The target is an RNA polymerase sigma-70 factor of the Rhodopirellula/Verrucomicrobium family from Singulisphaera, or possibly one domain of it.

Target sequence: MNSAGDSRAATRARTGDFVQALTGVQSRLYAYICSLLGEAASSRDVLQDTNLALWDKAQDYDPARPFLPWAYRVAYIQVLAYRKRCTRSRLLFDEQLVSELAQEVLGRDDDLDQRLEALSDCINKLTGSRREIIDHRYLQGESVDRIAERLQKAPNVVAASLYRIRKTLLECIEAKIATG

Starting minibinder sequence: MSLLEREEELAERLRTFKPEREIDKIVKNIAIDMAIDEFIENGGNLEGYVKTLAKILAYFLRKARQ

Predicted starting complex, target first:
């Protein structure tokens, strides 16, 4: 008599557990996003994006694993995605980043320094439309959406173009470091 | 000035730092996006991303002291 009801009740209980977990972490998610972005308006937008992403992944949630670390990882990905879309890049600052920056200024990392110098050289080899899109995105700080509007293309096409250019630059860096 | 006070001063400089040269602005912003690419592609290794970001910003802070 209860097998169909038991299945529906178990499904409802798992959905209820997820809703309760997500609801219980909202203030901590918001505070975390605020600490990374530094402003309330964009943090509310990113929190909403985070909630939507978590809902999309709700069927993949393993209730045996800690909810909050998983939710923080999703939130951080949304913060990074938001920054890629912004007209103005914002530095991510928290106590861990501040401590790491202080230590790195005192020390040198010759490998990273060489890679950043190689990147400069590789960027200077870019010409034509590739250089123009790089300048709009990274020098002028235009968002992907704004560049897409300017080029009369879909934002995902512009994002894919930027990604391919970054991969080309990475290959250029790797080649320069390999011969050095 | 103690080491802790120097760390706090350096952290404030990094928060307000803006590279002067156009190529340095481009390099910094691309390197940050490359670090984001790696973070996404490697399953969200937050510690690795934060460390990489710190090294990128420290490079430009050291360069600005020239």
């Amino acid at each position: 008599m209860n097998s169909a009801g038991d299945s529906r009740a178990a499904t409802r209980a798992r959905t209820g557990d997820f809703v309760q977990a997500l609801t219980g972490v909202q203030s901590r998610l918001y505070a975390y996003i605020c600490s990374l972005l530094g402003e309330a308006a964009s943090s509310r937008d990113v929190l909403q994006d985070t909630n939507l992403a978590l809902w999309d992944k709700a069927q993949d949630y393993d209730p045996a694993r800690p909810f909050l670390p998983w939710a923080y990882r999703v939130a951080y990905i949304q913060v990074l995605a938001y920054r890629k879309r912004c007209t103005r890049s914002r530095l991510l600052f928290d106590e861990q980043l501040v401590s790491e920056l202080a230590q790195e200024v005192l020390g040198r990392d010759d490998d990273l320094d060489q890679r950043l110098e190689a990147l400069s050289d590789c960027i200077n080899k870019l010409t034509g439309s590739r250089r123009e899109i790089i300048d709009h995105r990274y020098l002028q700080g235009e968002s992907v959406d704004r560049i897409a509007e300017r080029l009369q293309k879909a934002p995902n096409v512009v994002a894919a173009s930027l990604y391919r250019i970054r991969k080309t630059l990475l290959e250029c860096i790797e080649a320069k470091i390999a011969t050095g | 000035m103690s080491l802790l006070e120097r760390e706090e001063e350096l952290a404030e400089r990094l928060r307000t730092f803006k590279p002067e040269r156009e190529i340095d602005k481009i390099v910094k912003n691309i390197a940050i996006d490359m670090a984001i690419d790696e973070f996404i592609e490697n399953g969200g290794n937050l510690e690795g991303y934060v460390k990489t970001l710190a090294k990128i910003l420290a490079y430009f802070l050291r360069k600005a002291r020239q």

All structures and effects on binding described here are computed predictions, not measurements.

The first mutant changes Arg6 to Asn in the binder's first helix, and the modelled interaction stays about the same. The arginine only grazes the target's Leu106, while the shorter, neutral asparagine rests against the target's Phe93 in a shifted pose. The binder's Ile36 and Asp37 lose touch with the target's Lys84, as does its Val27 with the target's Ile123. The starting design remains the current lead.

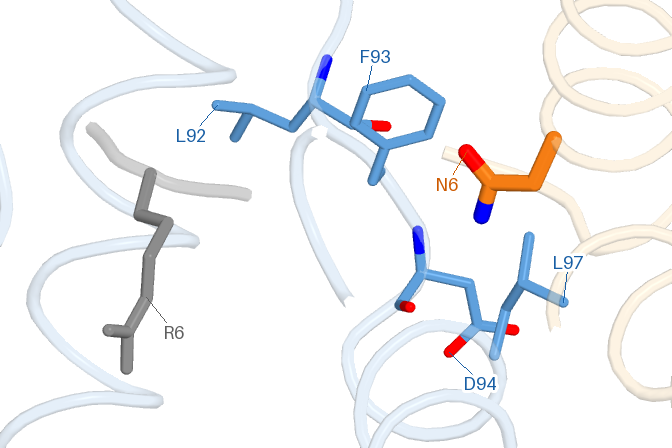
Arg6 to Asn near the target's Phe93 and Leu97, with the old binder laid onto the new pose, the old side chain gray, the new one orange and target residues blue. In every panel, a dashed line is a polar contact in that particular model; the text goes by what most predictions agree on, which may be fewer bonds.

Changing Leu3 to Ile in the first helix and Leu57 to Gln in the third makes no real difference to the modelled interaction. Position 3 has no lasting contact with either side chain. Leu57 lies against the target's Leu91 and Leu101, and the polar glutamine gives up that hydrophobic contact. The pose moves, and the binder's Lys55 forms a salt bridge with the target's Glu104. Either the leucine contributes little or the new pairing compensates. Neither replacement is kept.

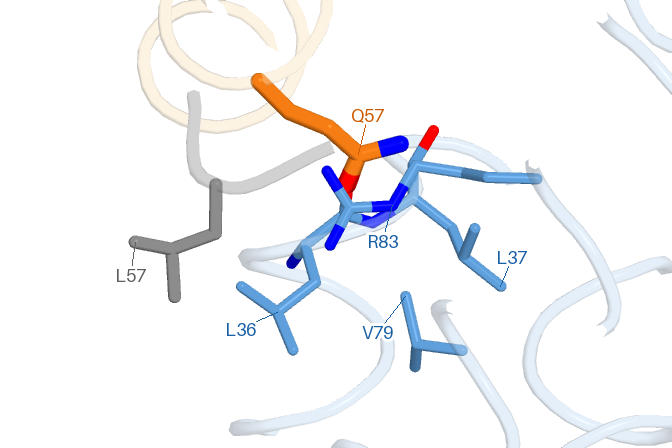
Leu57 to Gln with the target's Leu36, Leu37, Val79 and Arg83, the old binder laid onto the new pose.

With Arg15 to Glu, in the first helix, the modelled interaction is essentially unchanged. The arginine just brushes the target's Phe93, and the glutamate finds no regular partner. Reversing the charge probably matters little because this side chain is hardly engaged. The pose shifts, again losing the contacts with the target's Lys84, and the current lead stays.

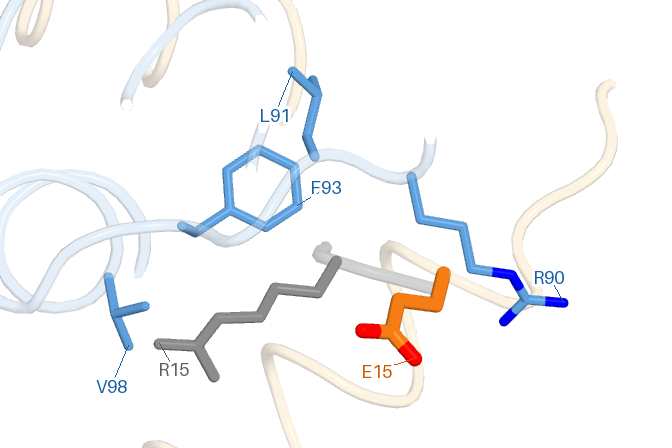
Arg15 to Glu with the target's Arg90, Leu91, Phe93 and Val98.

Val27 to Thr, in the second helix, makes the modelled interaction stronger. Both side chains sit against the target's Leu119, Ser120 and Ile123. Threonine keeps valine's branched shape but trades a methyl for a hydroxyl, which may suit a spot where a serine borders hydrophobic residues. No hydrogen bond from it appears, however, so its own contacts do not explain the gain. In the adjusted pose, the binder's Tyr59 reaches the target's Glu117, while contacts with the target's Lys84, and between the binder's Phe39 and the target's Leu80, drop away. This mutant becomes the current lead, and Thr27 is carried forward.

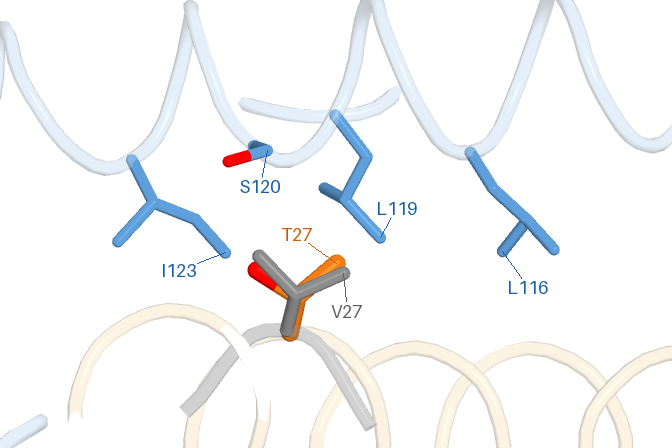
Val27 to Thr with the target's Leu116, Leu119, Ser120 and Ile123.

Replacing Leu4 with Phe in the first helix leaves the modelled interaction about where it was. The leucine has no consistent contact, whereas the larger ring, in an altered pose, lies against the target's Leu36, Val79 and Arg83. That is a reasonable setting for an aromatic group, and the contacts do not show why it brings no benefit. Leu4 is retained.

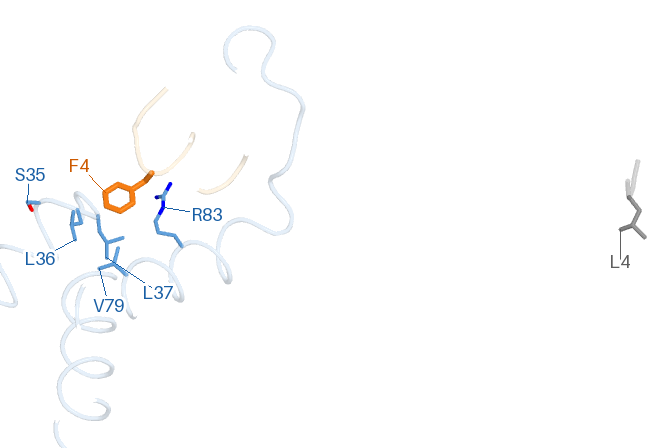
Leu4 to Phe with the target's Leu36, Val79 and Arg83, the old binder laid onto the new pose.

The next mutant pairs Lys25 to Arg with Glu38 to Asp, both in the second helix, and the modelled interaction holds level. Lys25 leans on the target's Leu139 and donates a hydrogen bond to its backbone; arginine keeps the contact but not the bond. Neither acid at position 38 engages the target. As the pose shifts, the binder's Glu12 meets the target's Leu91. Both replacements conserve charge, which may be why they are tolerated, but the current lead is unchanged.

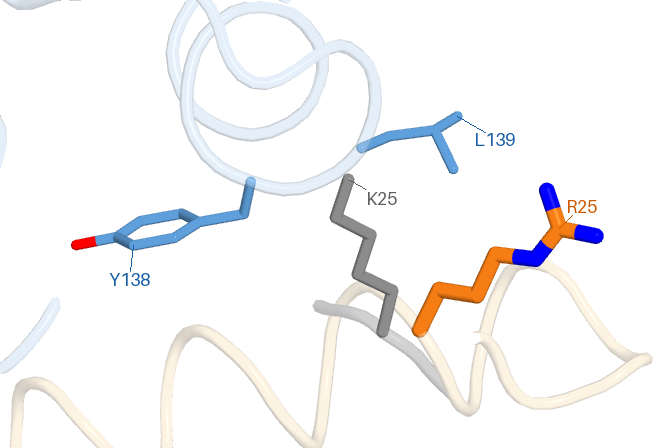
Lys25 to Arg with the target's Tyr138 and Leu139.

When Val50 in the third helix changes to Asp, the modelled interaction becomes much weaker. In the current lead the valine is only in glancing contact with the target's Leu97. The aspartate ends up, in a different pose, close to the target's Glu174, where like charges would repel. The binder's Thr27 gains a hydrogen bond to the target's Ser120, but the binder's Ile30 separates from the target's Leu119, and its Tyr59 from the target's Asp113. Since the valine touches so little, the new charge and the rearrangement are the likelier causes. The mutant is discarded.

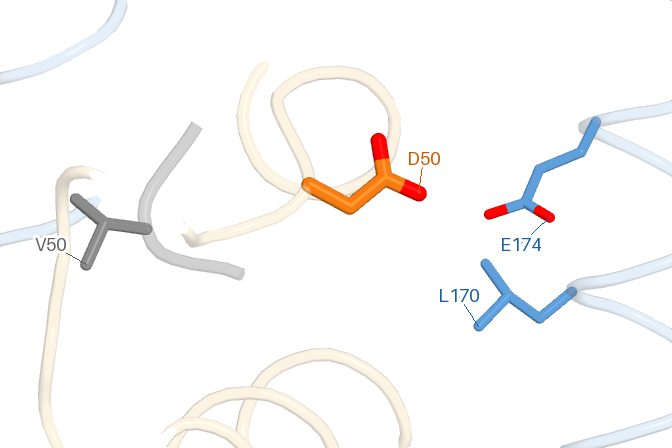
Val50 to Asp with the target's Leu170 and Glu174, the old binder laid onto the new pose.

Glu22 to Leu, in the second helix, has no appreciable effect on the modelled interaction. The glutamate rests against the target's Leu139. A leucine might seem a better match for that hydrophobic neighbor, yet it hardly reaches it once the pose shifts. The binder's Lys55 picks up contact with the target's Val105, and the current lead stands.

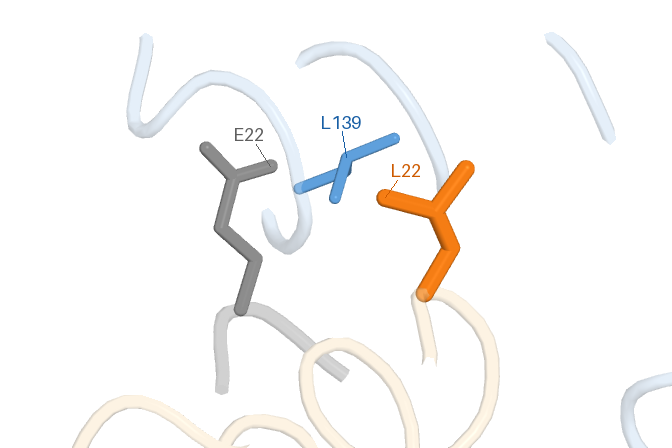
Glu22 to Leu beside the target's Leu139, the old binder laid onto the new pose.

Combining Glu22 to Thr in the second helix with Val50 to Ile in the third also leaves the modelled interaction much the same. Threonine preserves the contact with the target's Leu139, so position 22 appears to accept acidic, hydrophobic and small polar residues alike. In the shifted pose, Ile50 loses even the valine's faint contact with the target's Leu97. This supports the idea that the aspartate's penalty comes from what it introduces rather than from that missing contact. Neither replacement is adopted.

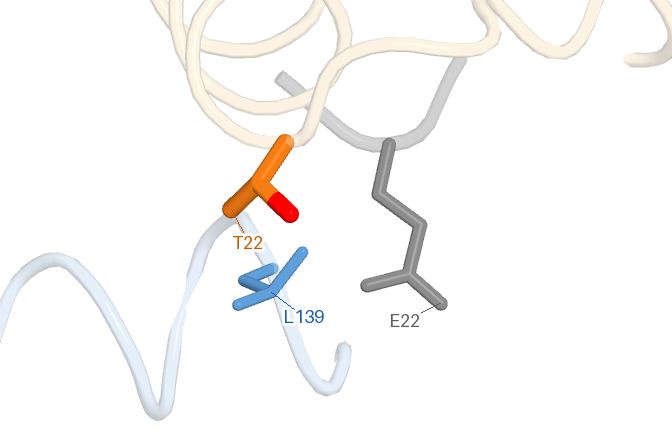
Glu22 to Thr beside the target's Leu139, the old binder laid onto the new pose.

A mutant with Asp33 to Val in the second helix and Arg62 to Lys in the third has a far weaker modelled interaction. Asp33 forms a salt bridge with the target's Arg166 and a hydrogen bond with its Tyr138, and valine can make neither. Arg62 pairs with the target's Asp113 and hydrogen-bonds to the backbone of its Gly107. Lysine keeps the charge but lacks arginine's broad, multi-donor head. The pose changes, and neither new residue holds on to the target. Losing these polar anchors probably explains the drop, though their shares cannot be separated. The current lead keeps both original residues.

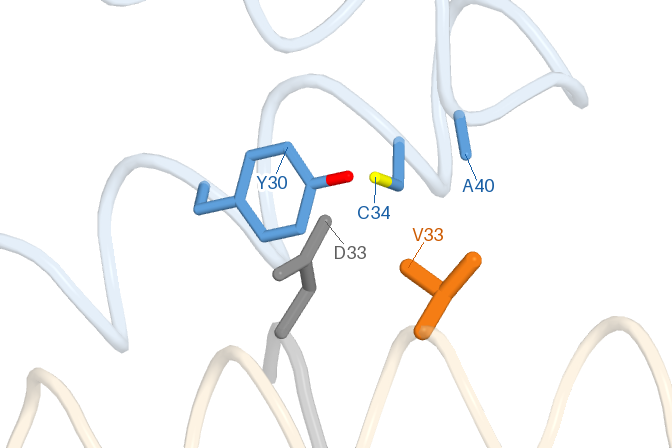
Asp33 to Val with the target's Tyr30, Cys34 and Ala40, the old binder laid onto the new pose.

Lys55 to Gly together with Tyr59 to Phe, both in the third helix, strengthens the modelled interaction. Lys55 lies along the target's Leu112 and forms a salt bridge with its Asp109; glycine gives up the bridge and only skims the target's Leu112 and Leu116. Phe59 keeps the tyrosine's contacts with the target's Asp113, Leu116 and Glu117, so the hydroxyl seems dispensable. Elsewhere, the binder's Leu4 now meets the target's Leu37 and makes a backbone hydrogen bond to its Arg83, and the binder's Phe39 reaches the target's Leu36. Trimming bulk and polarity may let the helix settle more comfortably, but neither replacement can be credited alone. Both join Thr27 in the current lead.

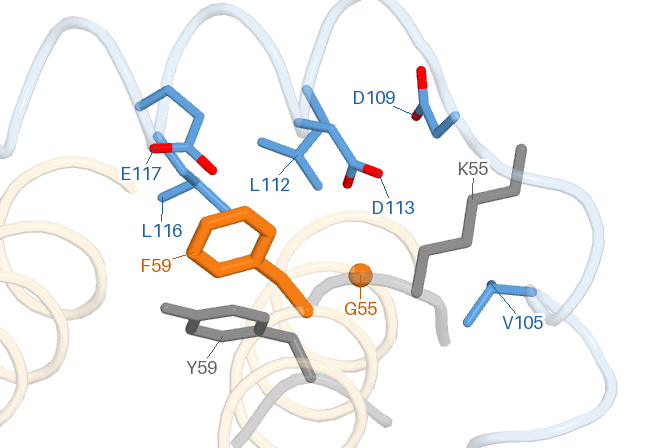
Tyr59 to Phe and Lys55 to Gly with the target's Asp109, Leu112, Asp113, Leu116 and Glu117.

With Asp33 to Gly in the second helix and Arg62 to Leu in the third, the modelled interaction weakens sharply. The mutant cannot be placed reliably on the target, so its contacts are unknown. Glycine has no side chain to engage the target's Tyr138 and Arg166, and leucine has no charge to pair with its Asp113. Removing Arg62 from beside the target's like-charged Arg108 evidently does not make up for this. The result again suggests that at least one of the two anchors is needed, and the mutant is dropped.

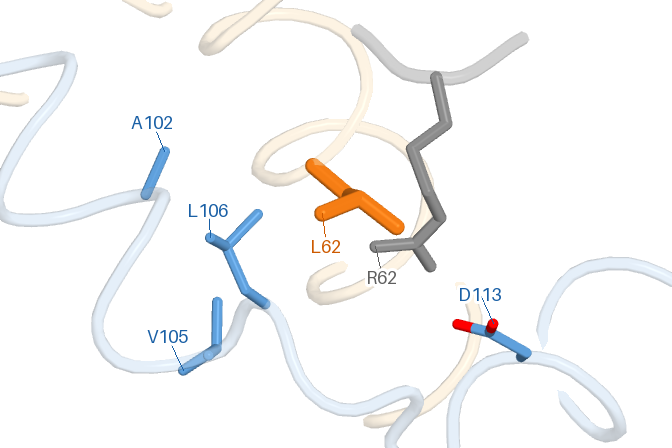
Arg62 to Leu with the target's Val105, Leu106 and Asp113, the mutant laid onto the earlier design's pose.

The modelled interaction hardly moves with Glu5 to Gln in the first helix. The glutamate is at the fringe of the target's Arg83, and its neutral counterpart makes no persistent contact. The pose shifts, taking the binder's Leu4 away from the target's Arg83 and its Phe39 away from the target's Leu36. Those recently gained contacts therefore seem to count for little. Glu5 stays.

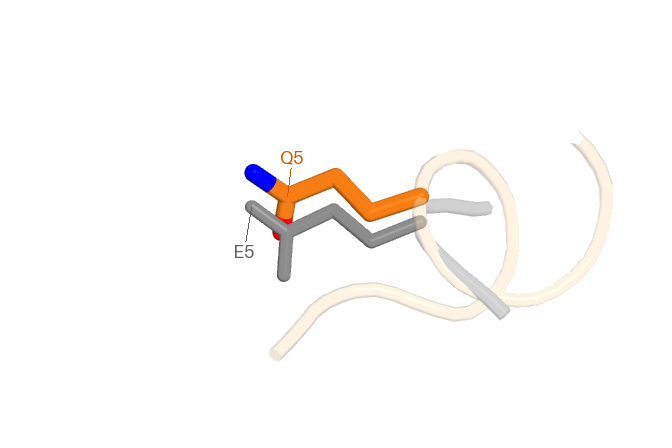
Glu5 to Gln, with the old binder laid onto the new pose and no target residue near enough to draw.

Glu12 to Arg in the first helix, combined with Ala58 to Ser in the third, gives a modelled interaction on a par with the current lead's. Position 12 stays clear of the target with either charge. Ala58 lightly touches the target's Val105, while serine sits more firmly against it and hydrogen-bonds to the backbone of the target's Val105 and Gly107. These bonds may simply repay the cost of taking water away from the hydroxyl. The binder's Leu4 again lets go of the target's Arg83, and the replacements are not kept.

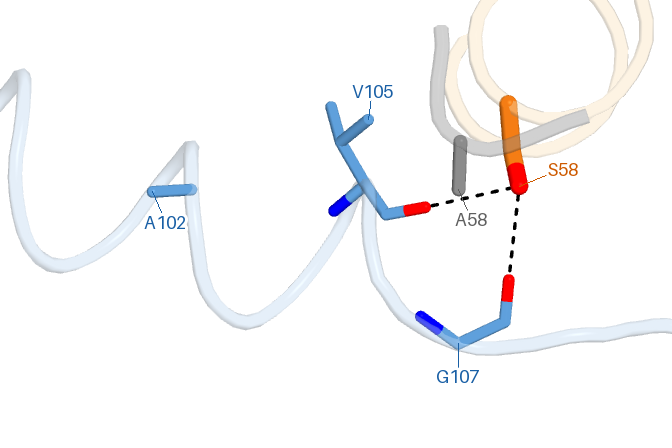
Ala58 to Ser with the target's Ala102, Val105 and Gly107.

Changing Ile30 to Val in the second helix and Gly44 to Leu in the following loop leaves the modelled interaction similar. Ile30 fills a largely hydrophobic patch formed by the target's Leu119, Ile123, Ile134, Tyr138 and Leu169. The shorter valine no longer reaches Ile134 or Leu169 but keeps the rest, which appears sufficient. Gly44 skirts the target's Tyr32, Ser35 and Leu36, and leucine finds no hold there. The pose shifts, the binder's Leu4 loses the target's Leu37 and Arg83, and the current lead is retained.

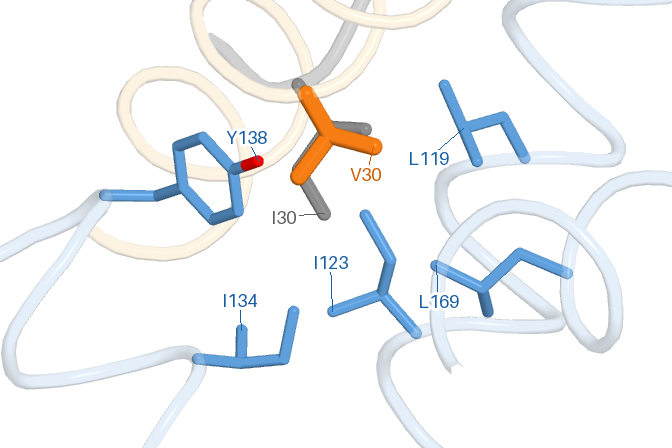
Ile30 to Val with the target's Leu119, Ile123, Ile134, Tyr138 and Leu169.

The best design overall carries Val27 to Thr, Lys55 to Gly and Tyr59 to Phe. Its modelled interaction is much stronger than the starting design's, and its interface is predicted with confidence.

Final sequence: MSLLEREEELAERLRTFKPEREIDKITKNIAIDMAIDEFIENGGNLEGYVKTLAGILAFFLRKARQ

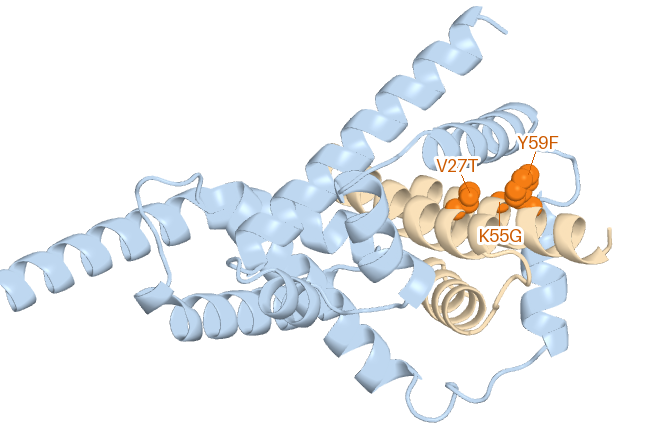
The whole final complex, with the target pale blue, the binder pale orange and side chains that differ from the start as orange spheres.

For this target, the predictions favor a second helix that lays hydrophobic side chains, the binder's Ile23, Ile26, Ile30 and Met34, along the surface formed by the target's Leu119, Ile123, Tyr138, Leu139 and Leu170. Within that stretch, threonine is preferred to valine at binder position 27, and position 30 accepts valine as well as isoleucine. Acids follow: the binder's Asp33 and Asp37 pair with the target's Arg166, and its Glu41 with the target's Lys167, although only Asp33 has been varied.

On the third helix, the predictions favor Gly55 together with Phe59, whose ring lies against the target's Leu116, and Arg62 facing the target's Asp113. Binder position 50 does best with a hydrophobic residue such as valine or isoleucine. They disfavor aspartate there, and they disfavor replacing Asp33 and Arg62 together, so both are best preserved. Binder position 22 and the first-helix positions tried are tolerant, but new contacts from the first helix have not by themselves brought a predicted gain in binding.